# Shaping a minibinder for a bacterial transcriptional regulator

Our target is a DNA-binding transcriptional regulator from Enterobacteriaceae.

Target sequence: MAALPAVFYFLPLAIGKFNELYPNIKVRILEQGTNNCMESVLCNESDFGINMNNVTNSSIDFTPLVNEPFVLACRRDHPLAKKQLVEWQELVGYKMIGVRSSSGNRLLIEQQLADKPWKLDWFYEVRHLSTSLGLVEAGLGISALPGLAMPHAPYSSIIGIPLVEPVIRRTLGIIRRKDAVLSPAAERFFALLINLWTDDKDNLWTNIVERQRHALQEIS

Starting binder: SAKEKYEELQDFLEEMRKLGLNIWAASDLFEYYDTKDKKYLEPIYRGKNKEIVKKVKEFLKKLDNR

This is the structural model for those sequences.
Amino acid sequence: MAALPAVFYFLPLAIGKFNELYPNIKVRILEQGTNNCMESVLCNESDFGINMNNVTNSSIDFTPLVNEPFVLACRRDHPLAKKQLVEWQELVGYKMIGVRSSSGNRLLIEQQLADKPWKLDWFYEVRHLSTSLGLVEAGLGISALPGLAMPHAPYSSIIGIPLVEPVIRRTLGIIRRKDAVLSPAAERFFALLINLWTDDKDNLWTNIVERQRHALQEIS
Amino acid sequence: SAKEKYEELQDFLEEMRKLGLNIWAASDLFEYYDTKDKKYLEPIYRGKNKEIVKKVKEFLKKLDNR
């Protein structure tokens, strides 16, 4: 049995592949923030969790899965959407949407930009990613999100653009107790997650992009 | 100049996006461009789309020969 924090578009693919291999094994998933995810693993409520690289507990092992960049999320008709790369400084003067419960993403960004002579305008603060994307779609602001948080179809009105100068990244990985003896089922799911990212990373992302392309073709 | 190289990268990335280059690979390419650390090329070269790998290698060779 495994509990993972939400990785909005990644997790269903991993569960689907696990179900193909082990159709009779039940998987329980808890959507939790960074601290609650760690506590669930520590108290054995969850076999393991997916979390940021924020291991401050000597009883927890962190196995990195993915190091992902932050991207600009904006409407396709936004002035910045014409570019293939956007500098963080170019966001100055636009209303930014911060996601409060997103496990320190904003704090990481602010830390990495702390020495800059300019500041981002975190004009809106929302609790959930879906609310952030709703505000972006409505044209009320722009957001800086991890690449895996970007929507695919039917979100054709929203585009993700790599942010640079600097490239800011976060590391997601699997946390588990150092002294845990996982069941054979939990070990198999753990191995599947590792292999999915190391062997099929580009295929996973390509499948997400392909779904977006097909949705756009059906709409037009 | 640095501005000219940035603009060339924009044009190249536009072409690569049409071939399916993902945003992680685009960020990796920029970091190689900025830092010259070859570790950023490894994820791109591991990719299964060999046309993208070939075009990235050709683009970088062209830039390095200036």

Every structure and binding outcome here is a computed prediction, with no measurement behind it.

## The two contact helices and the loop between them

We begin with phenylalanine in place of Asn22, a binder loop residue that rests against the target's Trp205. After this mutation, the binder is predicted to hold on more loosely. No reliable bound arrangement emerges, so we can only guess that the loop prefers a small polar residue. The starting design remains the template, the best version so far, on which each step builds.

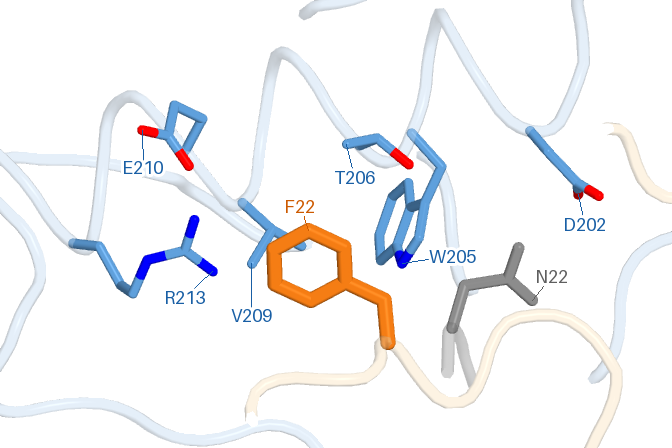
Phenylalanine (orange) in place of Asn22 (gray), overlaid on the template's pose, with target residues including Trp205 and Val209 in blue. Throughout, dashed lines are the polar contacts of just the one model drawn; some don't hold up in repeat predictions, and the text doesn't count them.

Next comes isoleucine in place of Arg17, which reaches from the first helix to hydrogen-bond with target Gln84 and touch Ile159. With this mutation, predicted binding holds steady, and the template stays. Isoleucine still leans on Gln84, suggesting that the hydrogen bond is dispensable.

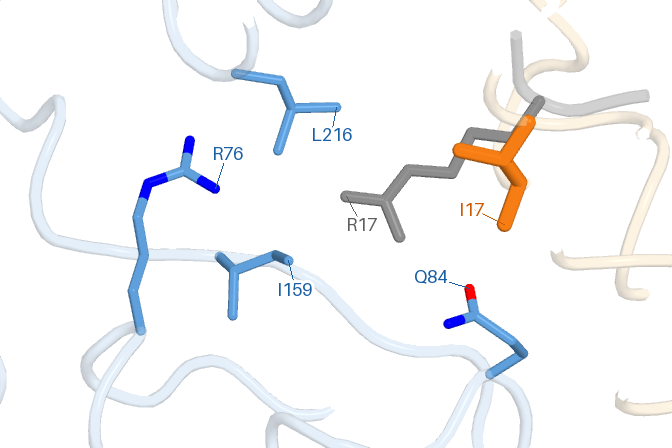
Isoleucine in place of Arg17, near target Gln84 and Ile159.

Now take two mutations together: aspartate in place of Glu14, which touches target Gln84, and arginine in place of Glu31, which meets target Val167 and forms a salt bridge with Arg169. Following the pair, the modelled complex shows impaired binding, so we keep neither. The binder's placement becomes uncertain. Repulsion between the arginines is plausible, but we cannot separate the two effects.

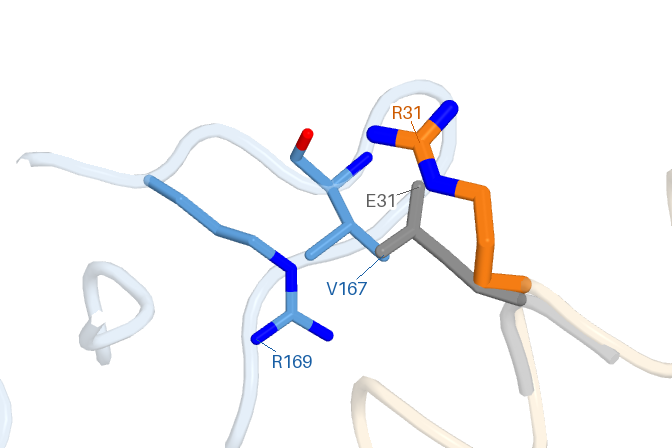
Arginine in place of Glu31, overlaid on the template's pose beside target Val167 and Arg169.

On the second helix, we try tyrosine in place of Phe30, whose ring lies against target Leu85, Val164 and Glu165. This mutation makes predicted binding far stronger, and gives us a new template. Tyrosine keeps those neighbours, reaches target Val167 and hydrogen-bonds to Glu165. Its hydroxyl probably supplies a polar link without sacrificing the ring's packing.

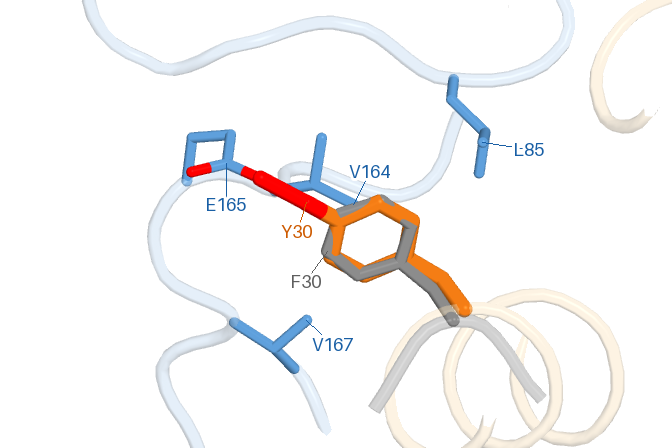
Tyrosine in place of Phe30, among target Leu85, Val164, Glu165 and Val167.

What about isoleucine in place of Leu13, which sits against target Gln84 and Leu85? In the prediction, it seems to hurt binding badly, and we keep leucine. There is no trustworthy complex to inspect, but isoleucine branches closer to the backbone, which may spoil the fit or strain the helix.

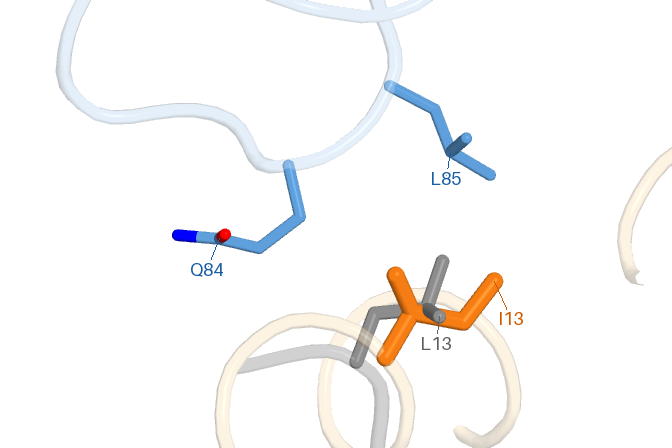
Isoleucine in place of Leu13, overlaid on the template's pose beside target Gln84 and Leu85.

## The loops and the rim

This step puts isoleucine in place of Leu21, a loop residue with no lasting target contact. After the mutation, the binder is expected to hold on about as tightly as the template, which we retain. Isoleucine also stays clear of the target, perhaps explaining why the same swap is tolerated here.

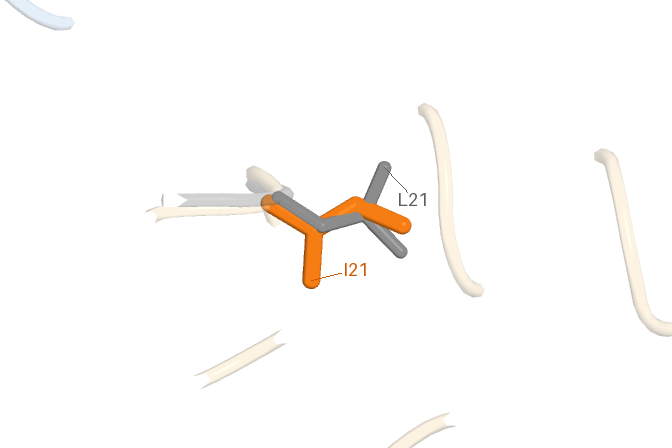
Isoleucine in place of Leu21, with no target residue near enough to draw.

Next door, consider isoleucine in place of Asn22, the neighbour of target Trp205. With it, predicted binding weakens sharply, so asparagine stays. The binder cannot be placed with confidence. Two different hydrophobic residues have now fared poorly here, hinting that asparagine's polarity or backbone preferences support the loop.

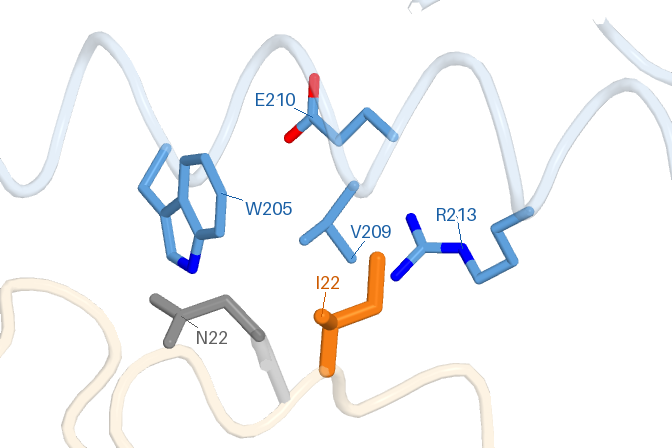
Isoleucine in place of Asn22, overlaid on the template's pose near target Trp205 and Val209.

Back on the first helix, we put asparagine in place of Glu14, beside target Gln84. Following this mutation, the modelled complex shows essentially unchanged binding, and the template stands. Asparagine keeps the contact and adds a hydrogen bond to Gln84, which may merely replace one with water.

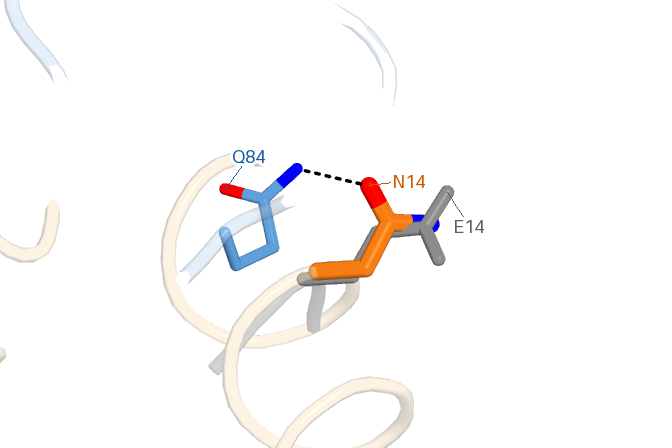
Asparagine in place of Glu14, next to target Gln84.

In another loop, we try histidine in place of Gly47, which only grazes target Asp202. The mutation makes predicted binding weaker, and we leave it behind. Histidine meets Asp202 more fully, while binder Lys48 loses its hydrogen bond to target Asn203. That bond also disappears in harmless steps, so losing glycine's flexibility may be the better explanation.

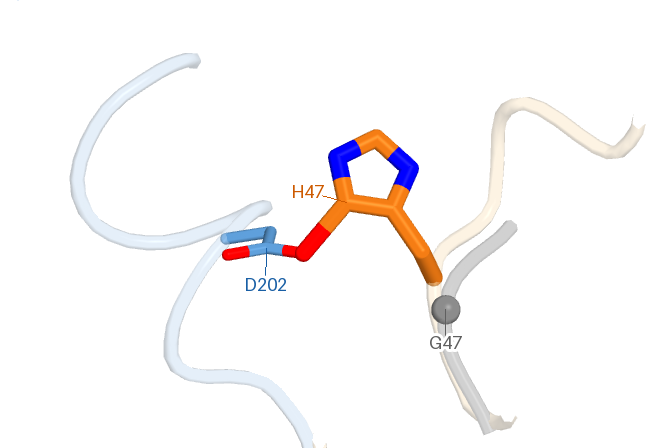
Histidine in place of Gly47, next to target Asp202.

Now consider lysine in place of Leu21, which sits apart from the target. This seems to hurt predicted binding severely, so leucine remains. No dependable complex emerges, and target contacts offer no explanation. Since isoleucine is tolerated, the binder may need a hydrophobic residue here for its own fold.

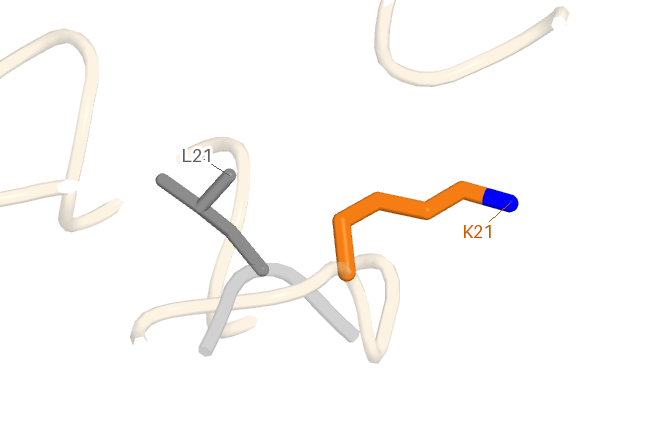
Lysine in place of Leu21, overlaid on the template's pose, with no target residue in drawing range.

## In and around the second helix

We turn to lysine in place of Ile23, which nestles against target Val71, Gly160 and Pro162. After this mutation, the binder is predicted to hold on far more loosely, and we set it aside. Lysine only skims the patch, and binder Tyr30 loses touch with target Leu85. This largely nonpolar surface probably cannot compensate for burying a charge.

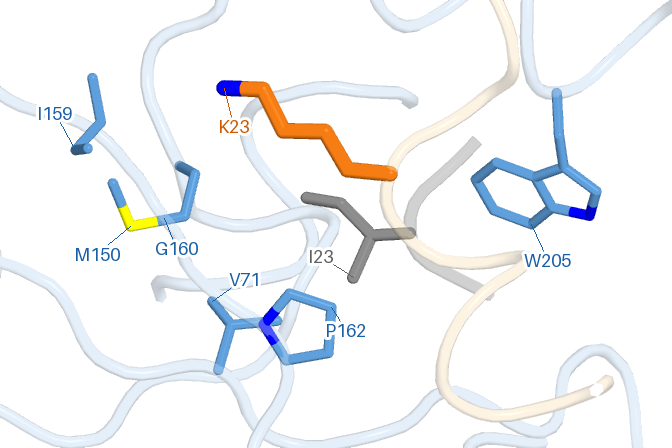
Lysine in place of Ile23, near target Val71, Gly160 and Pro162.

Further along, we try asparagine in place of Asp34, whose negative charge lies close to that of target Glu165. With this mutation, computed binding holds steady, leaving the template as it is. Asparagine just brushes Glu165, so removing the repulsion apparently buys little by itself.

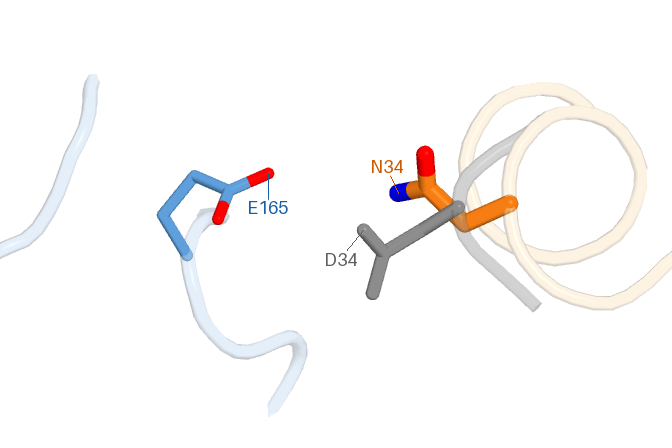
Asparagine in place of Asp34, beside target Glu165.

Just before this helix, we put glutamate in place of Asn22, again at target Trp205. Following the mutation, the modelled complex shows impaired binding, and we keep asparagine. Glutamate makes no persistent target contact. Polarity alone is evidently not enough, and asparagine's compact, neutral shape may be what suits this turn.

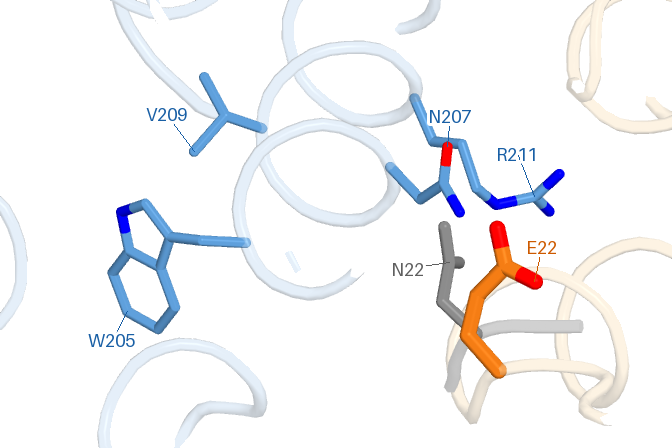
Glutamate in place of Asn22, near target Trp205 and Val209.

Next is phenylalanine in place of Asp28, a salt-bridge partner of target Arg169. This makes predicted binding much weaker, so aspartate stays. The bound geometry is unclear, and the cost could come from losing the charge pair, from accommodating a bulky ring, or from both.

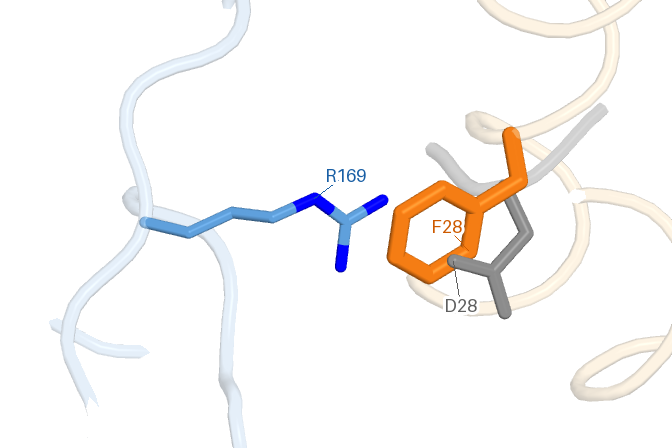
Phenylalanine in place of Asp28, overlaid on the template's pose beside target Arg169.

What about aspartate in place of Ser27, which touches target Pro69? In the prediction, it seems to hurt binding greatly, and we drop it. No convincing arrangement appears. A likely reason is that a carboxylate must shed water to sit against a nonpolar surface.

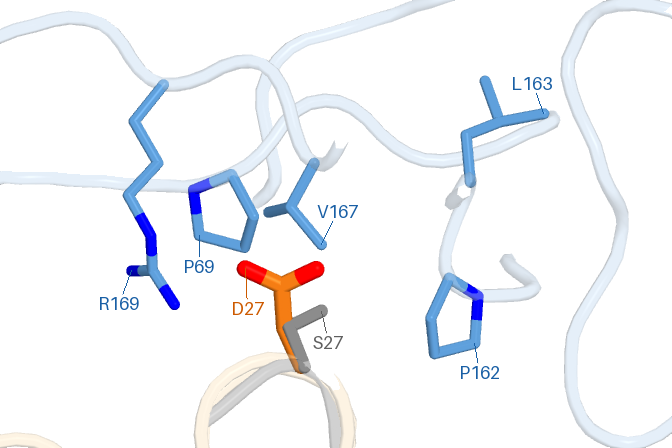
Aspartate in place of Ser27, overlaid on the template's pose near target Pro69, Pro162 and Val167.

Now we put arginine in place of Ile23, returning to the target's Val71, Gly160 and Pro162. After this mutation, the binder is expected to grip far more loosely, so isoleucine remains. The binder shifts, arginine makes only glancing contact, and binder Tyr30 again leaves target Leu85. As with lysine, a long charged chain appears ill suited to this patch.

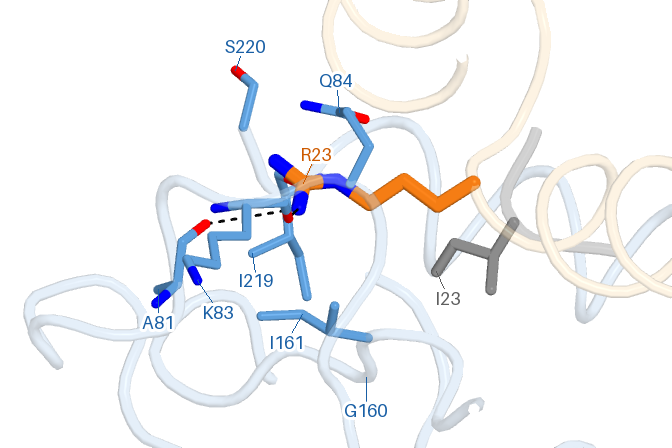
Arginine in place of Ile23, with the template overlaid on the new pose near target Gly160 and Ile161.

This step combines phenylalanine in place of Ser27, at target Pro69, with phenylalanine in place of Tyr33, which has no regular target contact. With the pair, predicted binding improves, and both enter the template. Phe27 spans target Pro69, Val71, Pro162 and Val167, while Phe33 stays off the interface. Binder Asn22 and Trp24 also reach target Val209, though binder Asp28 loses its salt bridge. Covering the nonpolar patch plausibly helps, but neither mutation is tested alone.

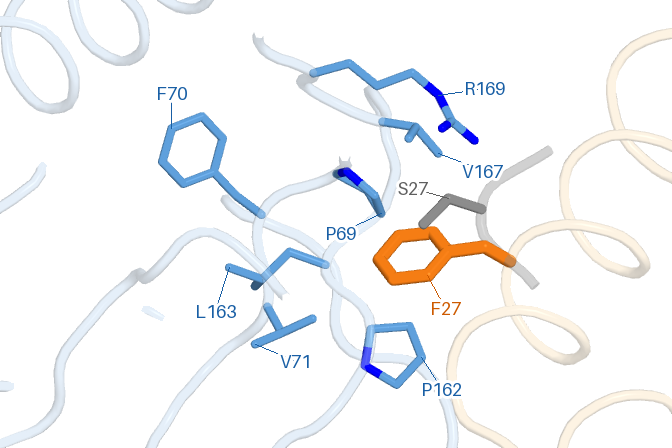
Phenylalanine in place of Ser27, among target Pro69, Val71, Pro162 and Val167.

Then we try lysine in place of Asp34, the acid facing target Glu165. Following this mutation, the modelled complex shows improved binding, and lysine joins the template. It forms a salt bridge with Glu165. Since neutral asparagine makes little difference on the earlier template, the gain probably comes from attraction and longer reach.

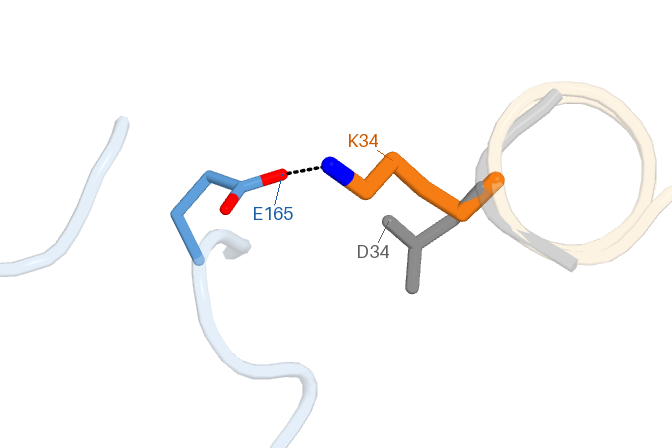
Lysine in place of Asp34, beside target Glu165.

## The interface as a whole

The best design carries Phe27, Tyr30, Phe33 and Lys34. It is predicted to bind far better than the start, through a confidently modelled interface.

Its sequence: SAKEKYEELQDFLEEMRKLGLNIWAAFDLYEYFKTKDKKYLEPIYRGKNKEIVKKVKEFLKKLDNR

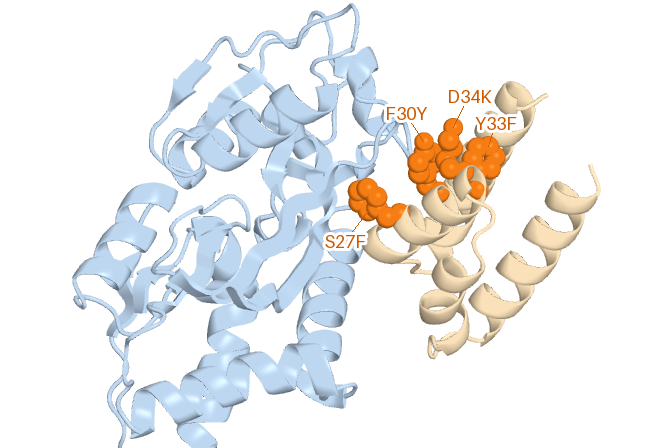
The final complex, with the target pale blue, the binder pale orange and side chains that differ from the start as orange spheres.

So what does this target want? The predictions favor a hydrophobic centre, with binder Ile23, Trp24 and Phe27 covering the surface around target Pro69, Val71 and Pro162. On the first helix, binder Tyr6, Leu9 and Leu13 gather around target Leu85, while binder Gln10 hydrogen-bonds to the nearby target backbone. Of those four, only Leu13 is varied, and its exact shape seems to matter.

Beside that centre, they favor matched polar partners: a ring that donates a hydrogen bond at binder position 30 and a positive charge at 34, both facing target Glu165, and probably an acid at 31 facing target Arg169.

They also favor keeping the binder's Asn22, Asp28 and Gly47, along with a hydrophobic residue at 21. The things to avoid are positive charge at 21 or 23, negative charge at 27, a bulky ring at 28 and isoleucine at 13.